# Mutational analysis of a minibinder against dienelactone hydrolase

The target is a dienelactone hydrolase from Enterobacteriaceae, possibly only one domain of the protein. Its site combines helices, strands and adjoining loops, which the 85-residue binder meets with its second helix, its third strand and its own loops.

Target sequence: MKHIQIRNSDMAWHIAANIQFPPNFDESKQYPAIISVHPFGSCKEQTSGNIYGKALAEKGYVVLAYDASFQGESGGEPRWIEDPTQRVEDISRVIDYAVTLPYVDAERIGVLGVCGGGWLCH

Starting binder sequence: QYLTAEEALEKIRKADSKFGDDEFIAIFEVILEEFKKRAEKDGDDFYIDIELYKDKEDKGRKYPEFPIRIKFNNKDVYFELSLLQ

Predicted structure:
Amino acid sequence: MKHIQIRNSDMAWHIAANIQFPPNFDESKQYPAIISVHPFGSCKEQTSGNIYGKALAEKGYVVLAYDASFQGESGGEPRWIEDPTQRVEDISRVIDYAVTLPYVDAERIGVLGVCGGGWLCH
Amino acid sequence: QYLTAEEALEKIRKADSKFGDDEFIAIFEVILEEFKKRAEKDGDDFYIDIELYKDKEDKGRKYPEFPIRIKFNNKDVYFELSLLQ
């Protein structure tokens, strides 16, 4: 697993992400990628990363699980607020980063949004 | 309509377009395996409701959105799958 911070020149703060790799990972190959999005009140190390992300990596996917802005290890103030508009921008930033990776097939990107039982997204 | 796991997979595999993508199937199978584990642990069943929505567009990228609702323990758990094209 690789820990990264996504920030380019037009971002006011970074997005913290973890990249999980399939078994027998070969940097010279291109893999499909899944961006795993945690629900409100969660983080990249919970269900989105540790259950679904791990299982998808075992199926041959490069998985990026990230903390939304204002959450976890990602930047942004005030902390722990939920901003749906910013969440859409965060997804776009992680996609933009993923397609720069030489081992990611930019034409095979999926996004999985996860909402747990007692912590539904609405 | 709530479906069993097998019914939902059959519906997806017979769908005319993007549901047959390997990425969609892989994501869906991961979700099903997790809920099969929870169902076995709790001695309960789970059911799936999946709907097709119109493709979304973001920064010139088009992707279908597929909300998935799983009923388990009298609660709904929601997932949203999107596949970039």

All structures and outcomes here come from computation, and none is measured in an experiment. Each step mutates the incumbent, the best design so far, and is compared with it. Mutated positions always belong to the binder.

## 1. Positions 27 and 61

The mutations are I to W at position 27 and R to Y at position 61. Helical I27 packs against target I34, L56 and L112, while loop residue R61 touches target I95 and forms a salt bridge with D96.

Predicted binding is far weaker, and the starting design stays. The variant cannot be placed reliably, so crowding by tryptophan and loss of the arginine's charge are only possible explanations.

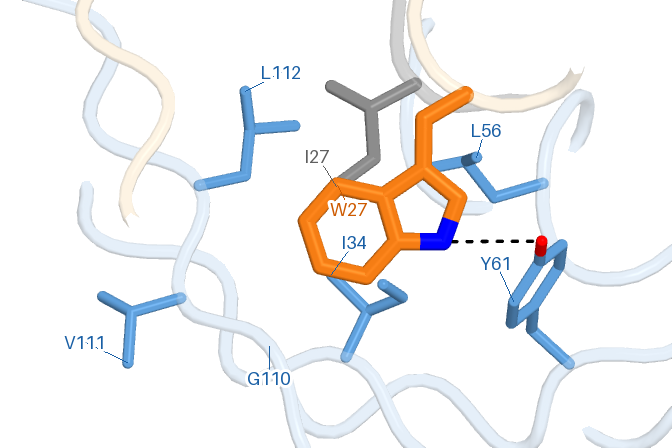
I to W at position 27 near target I34, L56 and L112, with the old side chain gray, the new one orange and target residues blue. These views use one predicted model apiece and draw its polar contacts as dashes; the description keeps to bonds found in a majority of the models.

## 2. Positions 61 and 84

R to Y at position 61 is now paired with L to K at position 84. In its loop, L84 rests on target I95 and I109 and shares a backbone hydrogen bond with I109.

The pair is predicted to bind more weakly and is dropped. Its placement is again uncertain. Lysine may suit this nonpolar patch poorly, but its effect cannot be separated from the tyrosine's.

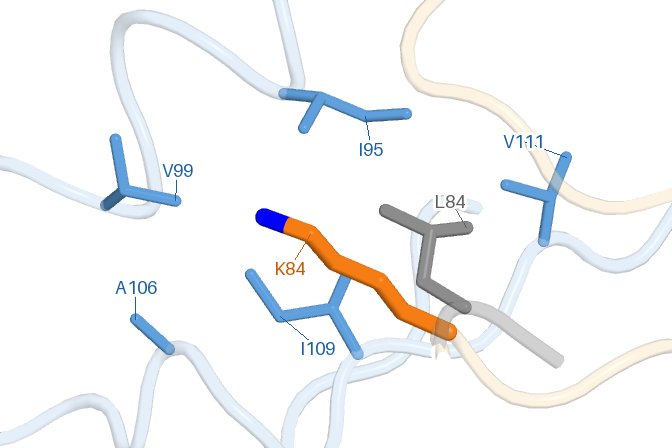
L to K at position 84, with target I95, V99 and I109.

## 3. Positions 81 and 83

The strand receives L to F at position 81 and L to A at position 83. L81 packs against target L112, whereas L83 only grazes I109 and G110.

Predicted binding is essentially unchanged, so neither is kept. F81 settles against target G110 and A83 brushes I109, suggesting some tolerance of side-chain size here.

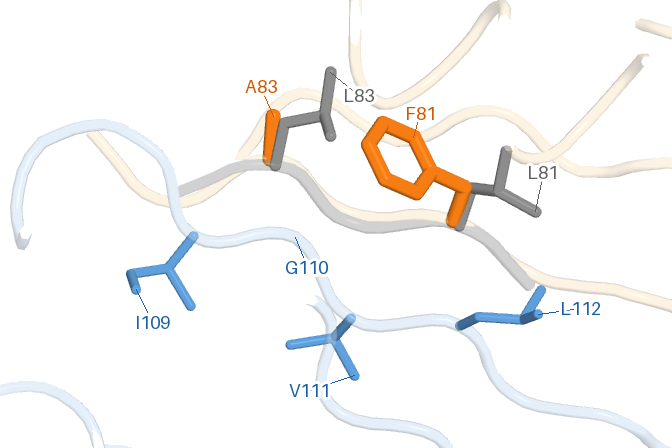
L to F at position 81 and L to A at position 83, along target I109 to L112.

## 4. Position 23

The single mutation is E to D at position 23, in the helix. E23 touches target P32, Y61 and R108, forming a salt bridge with the last.

This variant is predicted to bind more tightly and becomes the incumbent. D23 keeps the salt bridge and hydrogen-bonds to target Y61, while binder D22 loses its backbone bond to that tyrosine. The shorter acid probably positions its carboxylate to serve both partners.

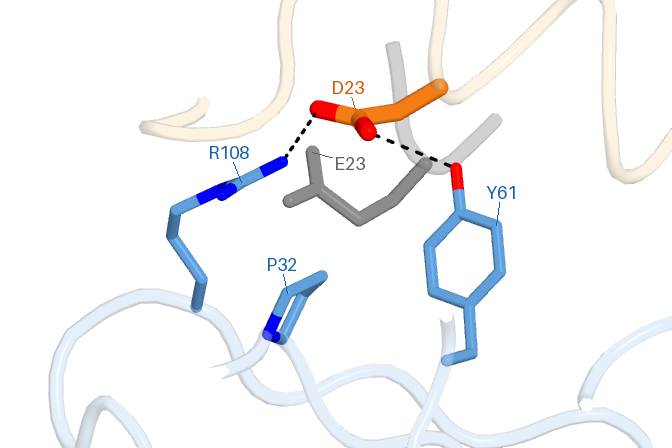
E to D at position 23, with target P32, Y61 and R108.

## 5. Positions 63 and 78

This step combines Y to Q at position 63 with Y to F at position 78. Loop residue Y63 grazes target I95 and I109; strand residue Y78 packs against C115 and bonds to its backbone.

The model predicts weaker binding, and both are discarded. The binder shifts, Q63 has no lasting contact, and F78 merely brushes target G113. Disturbed strand pairing may contribute, though either mutation could cause it.

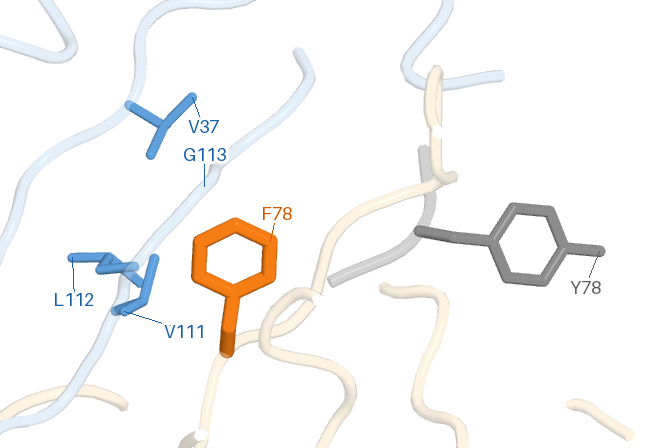
Y to F at position 78 near target V111 to G113, with the old binder laid onto the new pose.

## 6. Positions 18 and 56

Two loop lysines change: K to R at position 18 and K to E at position 56. K18 lightly touches target E107, and K56 skims L120 and H122.

The variant is expected to bind more weakly and is set aside. Neither new residue holds a contact, but the binder moves, and its D58 and K59 lose hydrogen bonds to target S92. The local contacts do not explain that movement.

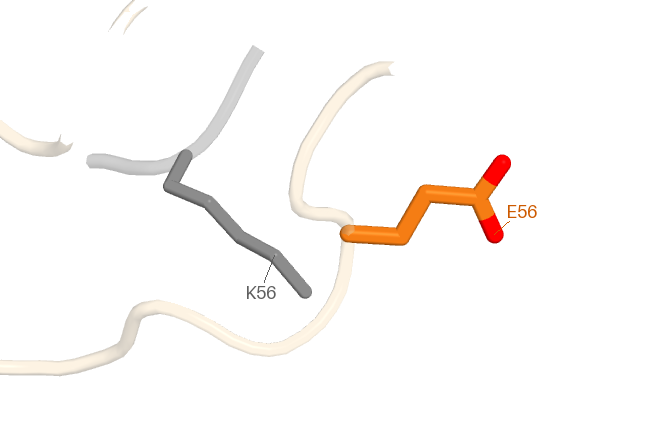
K to E at position 56, with the old binder laid onto the new pose and no target residue close enough to draw.

## 7. Positions 80 and 81

The strand takes E to N at position 80 and L to I at position 81. E80 pairs with the backbone of target G113, packs against L120 and C121, and hydrogen-bonds to the C121 backbone. L81 now only grazes V111 and L112.

Much tighter binding is predicted, and both mutations are carried forward. N80 retains just the G113 backbone bond, and I81 remains in light contact. The contacts offer little explanation; removing a charge near nonpolar residues or adding strand-favoring isoleucine may help.

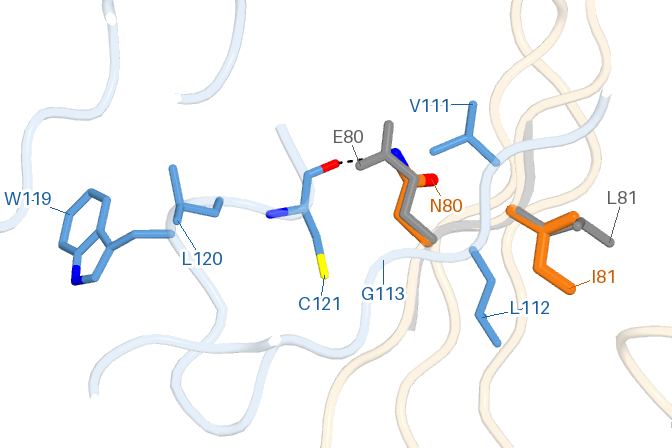
E to N at position 80 and L to I at position 81, with target V111 to G113, L120 and C121.

## 8. Positions 80 and 81

The mutations are N to F at position 80 and I back to L at position 81. N80 bonds to the target G113 backbone, and I81 brushes V111 and L112.

Predicted binding weakens, leaving the incumbent in place. F80 keeps the backbone bond and packs against target V37, V111, G113 and C121, while L81 grazes V111. Added packing thus does not guarantee improvement; the ring may be too bulky, or the isoleucine may be missed.

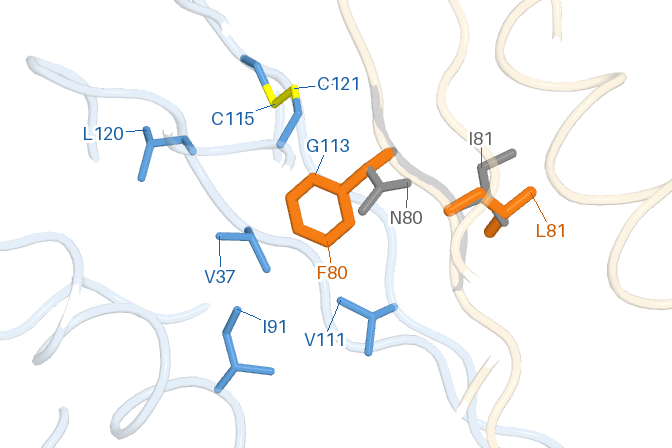
N to F at position 80 and I to L at position 81, with target V37, V111, G113 and C121.

## 9. Positions 34 and 56

Here E to W at position 34 accompanies K to L at position 56. Helical E34 lies against target I51 and Y52, and K56 has no persistent partner.

Together they are predicted to bind more weakly and are not retained. W34 touches the same residues, L56 stays unengaged, and binder F79 loses its packing on target L112. The larger ring may disturb neighboring packing, but it is not tested alone.

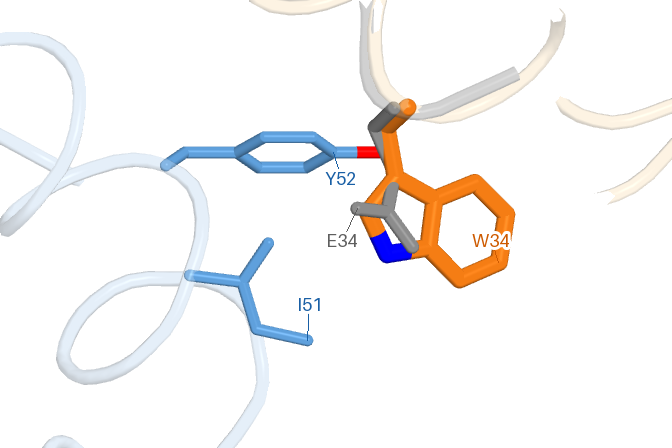
E to W at position 34, with target I51 and Y52.

## 10. Positions 63 and 75

The mutations are Y to F at position 63 and K to E at position 75, in the strand. Neither old residue consistently touches the target in the incumbent.

The resulting design is predicted to bind more tightly and takes over. F63 packs against target I95, I109 and V111, E75 stays unengaged, and binder D58 regains its hydrogen bond to S92. Losing the hydroxyl plausibly lets the ring enter a hydrophobic patch, although E75 may also contribute.

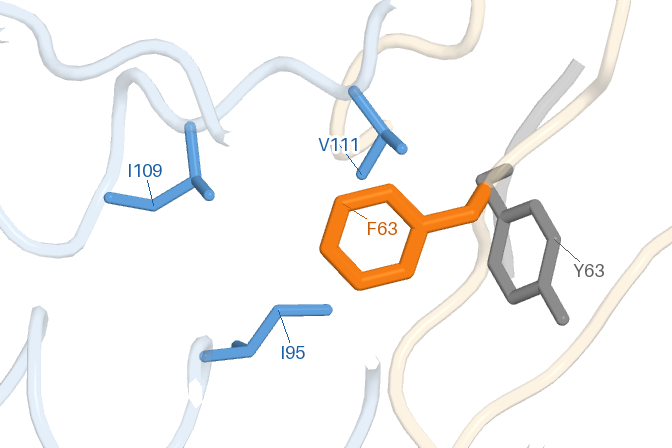
Y to F at position 63, with target I95, I109 and V111.

## 11. Positions 76 and 78

The strand receives D to L at position 76 and Y to I at position 78. D76 has no stable contact, while Y78 pairs with the target C115 backbone.

Predicted binding holds level, and the incumbent stays. L76 finds no partner and I78 preserves the backbone bond, which apparently does not require an aromatic side chain.

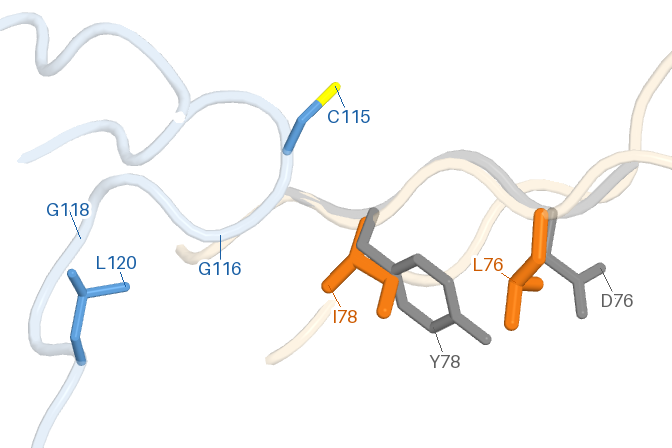
Y to I at position 78 and D to L at position 76, near target C115 and G116.

## 12. Position 77

The mutation is V to I at position 77, a strand residue that just reaches target C115.

The model sees no real change in binding, and valine is kept. I77 makes no lasting contact, consistent with a peripheral position.

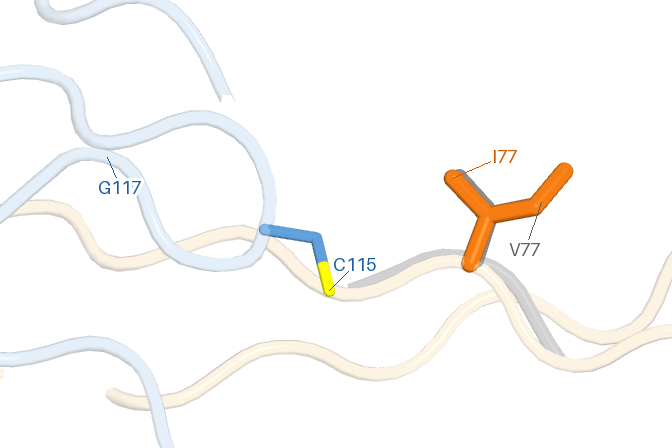
V to I at position 77, near target C115 and G117.

## 13. Position 23

This step makes D to Y at position 23. The aspartate packs against and hydrogen-bonds to target Y61 and forms a salt bridge with R108.

The variant is predicted to bind far more weakly and is rejected. Y23 packs against target I34, Y61 and G110 and bonds to the G110 backbone, but the salt bridge and Y61 hydrogen bond disappear. The new packing seemingly cannot replace a well-placed acid.

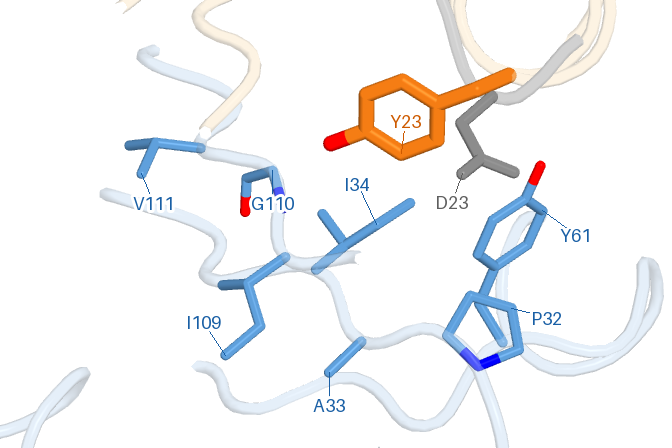
D to Y at position 23, with target I34, Y61 and G110.

## 14. Position 84

The mutation is L to T at position 84. L84 now packs against target E107 and I109 and pairs with the I109 backbone.

Weaker binding is predicted, so leucine stays. T84 keeps its I109 contacts and adds hydrogen bonds to the E107 and I109 backbones, but no longer packs against E107. A larger nonpolar side chain appears to be worth more than these bonds.

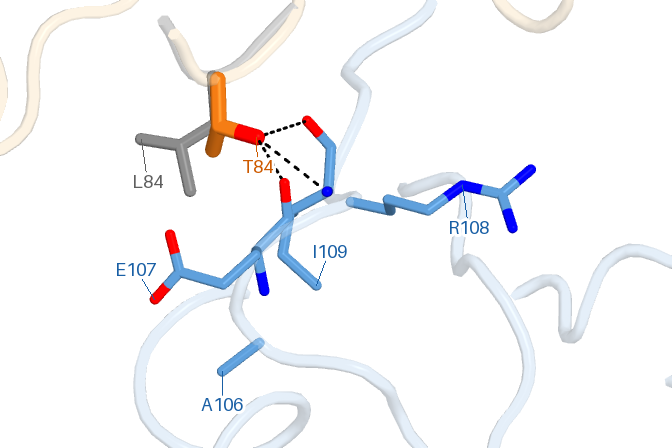
L to T at position 84, with target A106 to I109.

## 15. Position 33

The mutation is E to R at position 33, where the helical glutamate forms a salt bridge with target K59.

Computed binding is about the same, and glutamate remains. R33 pairs with target E58 instead, so adjacent opposite charges on the target probably accommodate either sign.

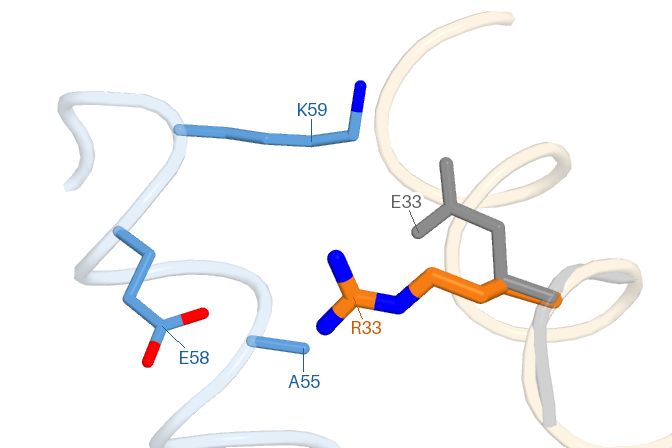
E to R at position 33, with target A55, E58 and K59.

## 16. Positions 34 and 59

E to M at position 34 is combined with K to E at position 59. E34 rests on target I51 and Y52. The binder's loop residue K59 hydrogen-bonds to target S92 and forms a salt bridge with D96, close to R93.

Predicted binding falls sharply, and neither is adopted. M34 keeps the same partners, whereas E59 trades S92 and D96 for a salt bridge with R93. Binder V30 and I31 also lose target Y52. Charge reversal near D96 is a plausible cause, but methionine cannot be excluded.

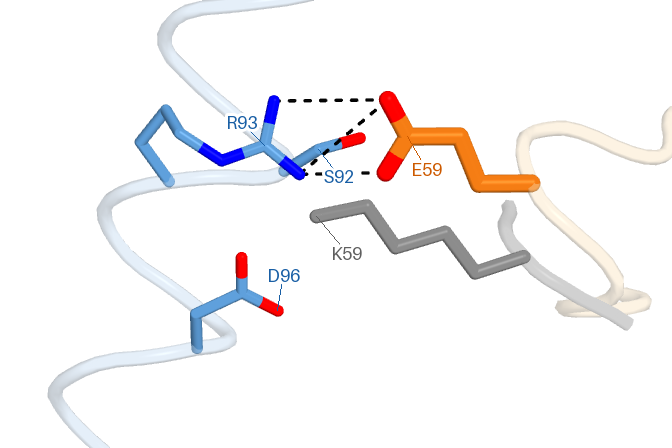
K to E at position 59, with target S92, R93 and D96.

## The resulting design

The best design comes from step 10 and carries D23, F63, E75, N80 and I81. It is predicted to bind far more tightly than the start, with a confidently modelled interface.

Final binder sequence: QYLTAEEALEKIRKADSKFGDDDFIAIFEVILEEFKKRAEKDGDDFYIDIELYKDKEDKGRKFPEFPIRIKFNNEDVYFNISLLQ

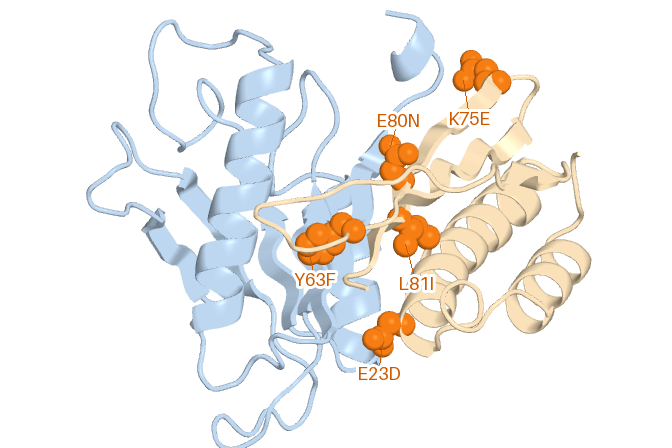
The final complex, with the target pale blue, the binder pale orange and side chains that differ from the start as orange spheres.

## What the target wants

The predictions favor a binder strand whose positions 78, 80, 82 and 84 pair with the backbones of target C115, G113, V111 and I109. N80 with I81 is the preferred combination tried. Nonpolar binder residues fill out the interface: I27, V30, I31 and F79 cover the target surface around Y52, L56 and L112, F63 meets I95, I109 and V111, and L84 rests on I109.

They also favor a short acid at binder position 23, facing target Y61 and R108, and designs that keep positive residues at 59 and 61, facing D96. Positions 33 and 77 tolerate the substitutions tried.

They argue against tyrosine at 23 and threonine at 84. With less certainty, since these come in pairs, they disfavor large aromatics at 27, 34, 61 and 80, glutamine at 63, lysine at 84 and glutamate at 59.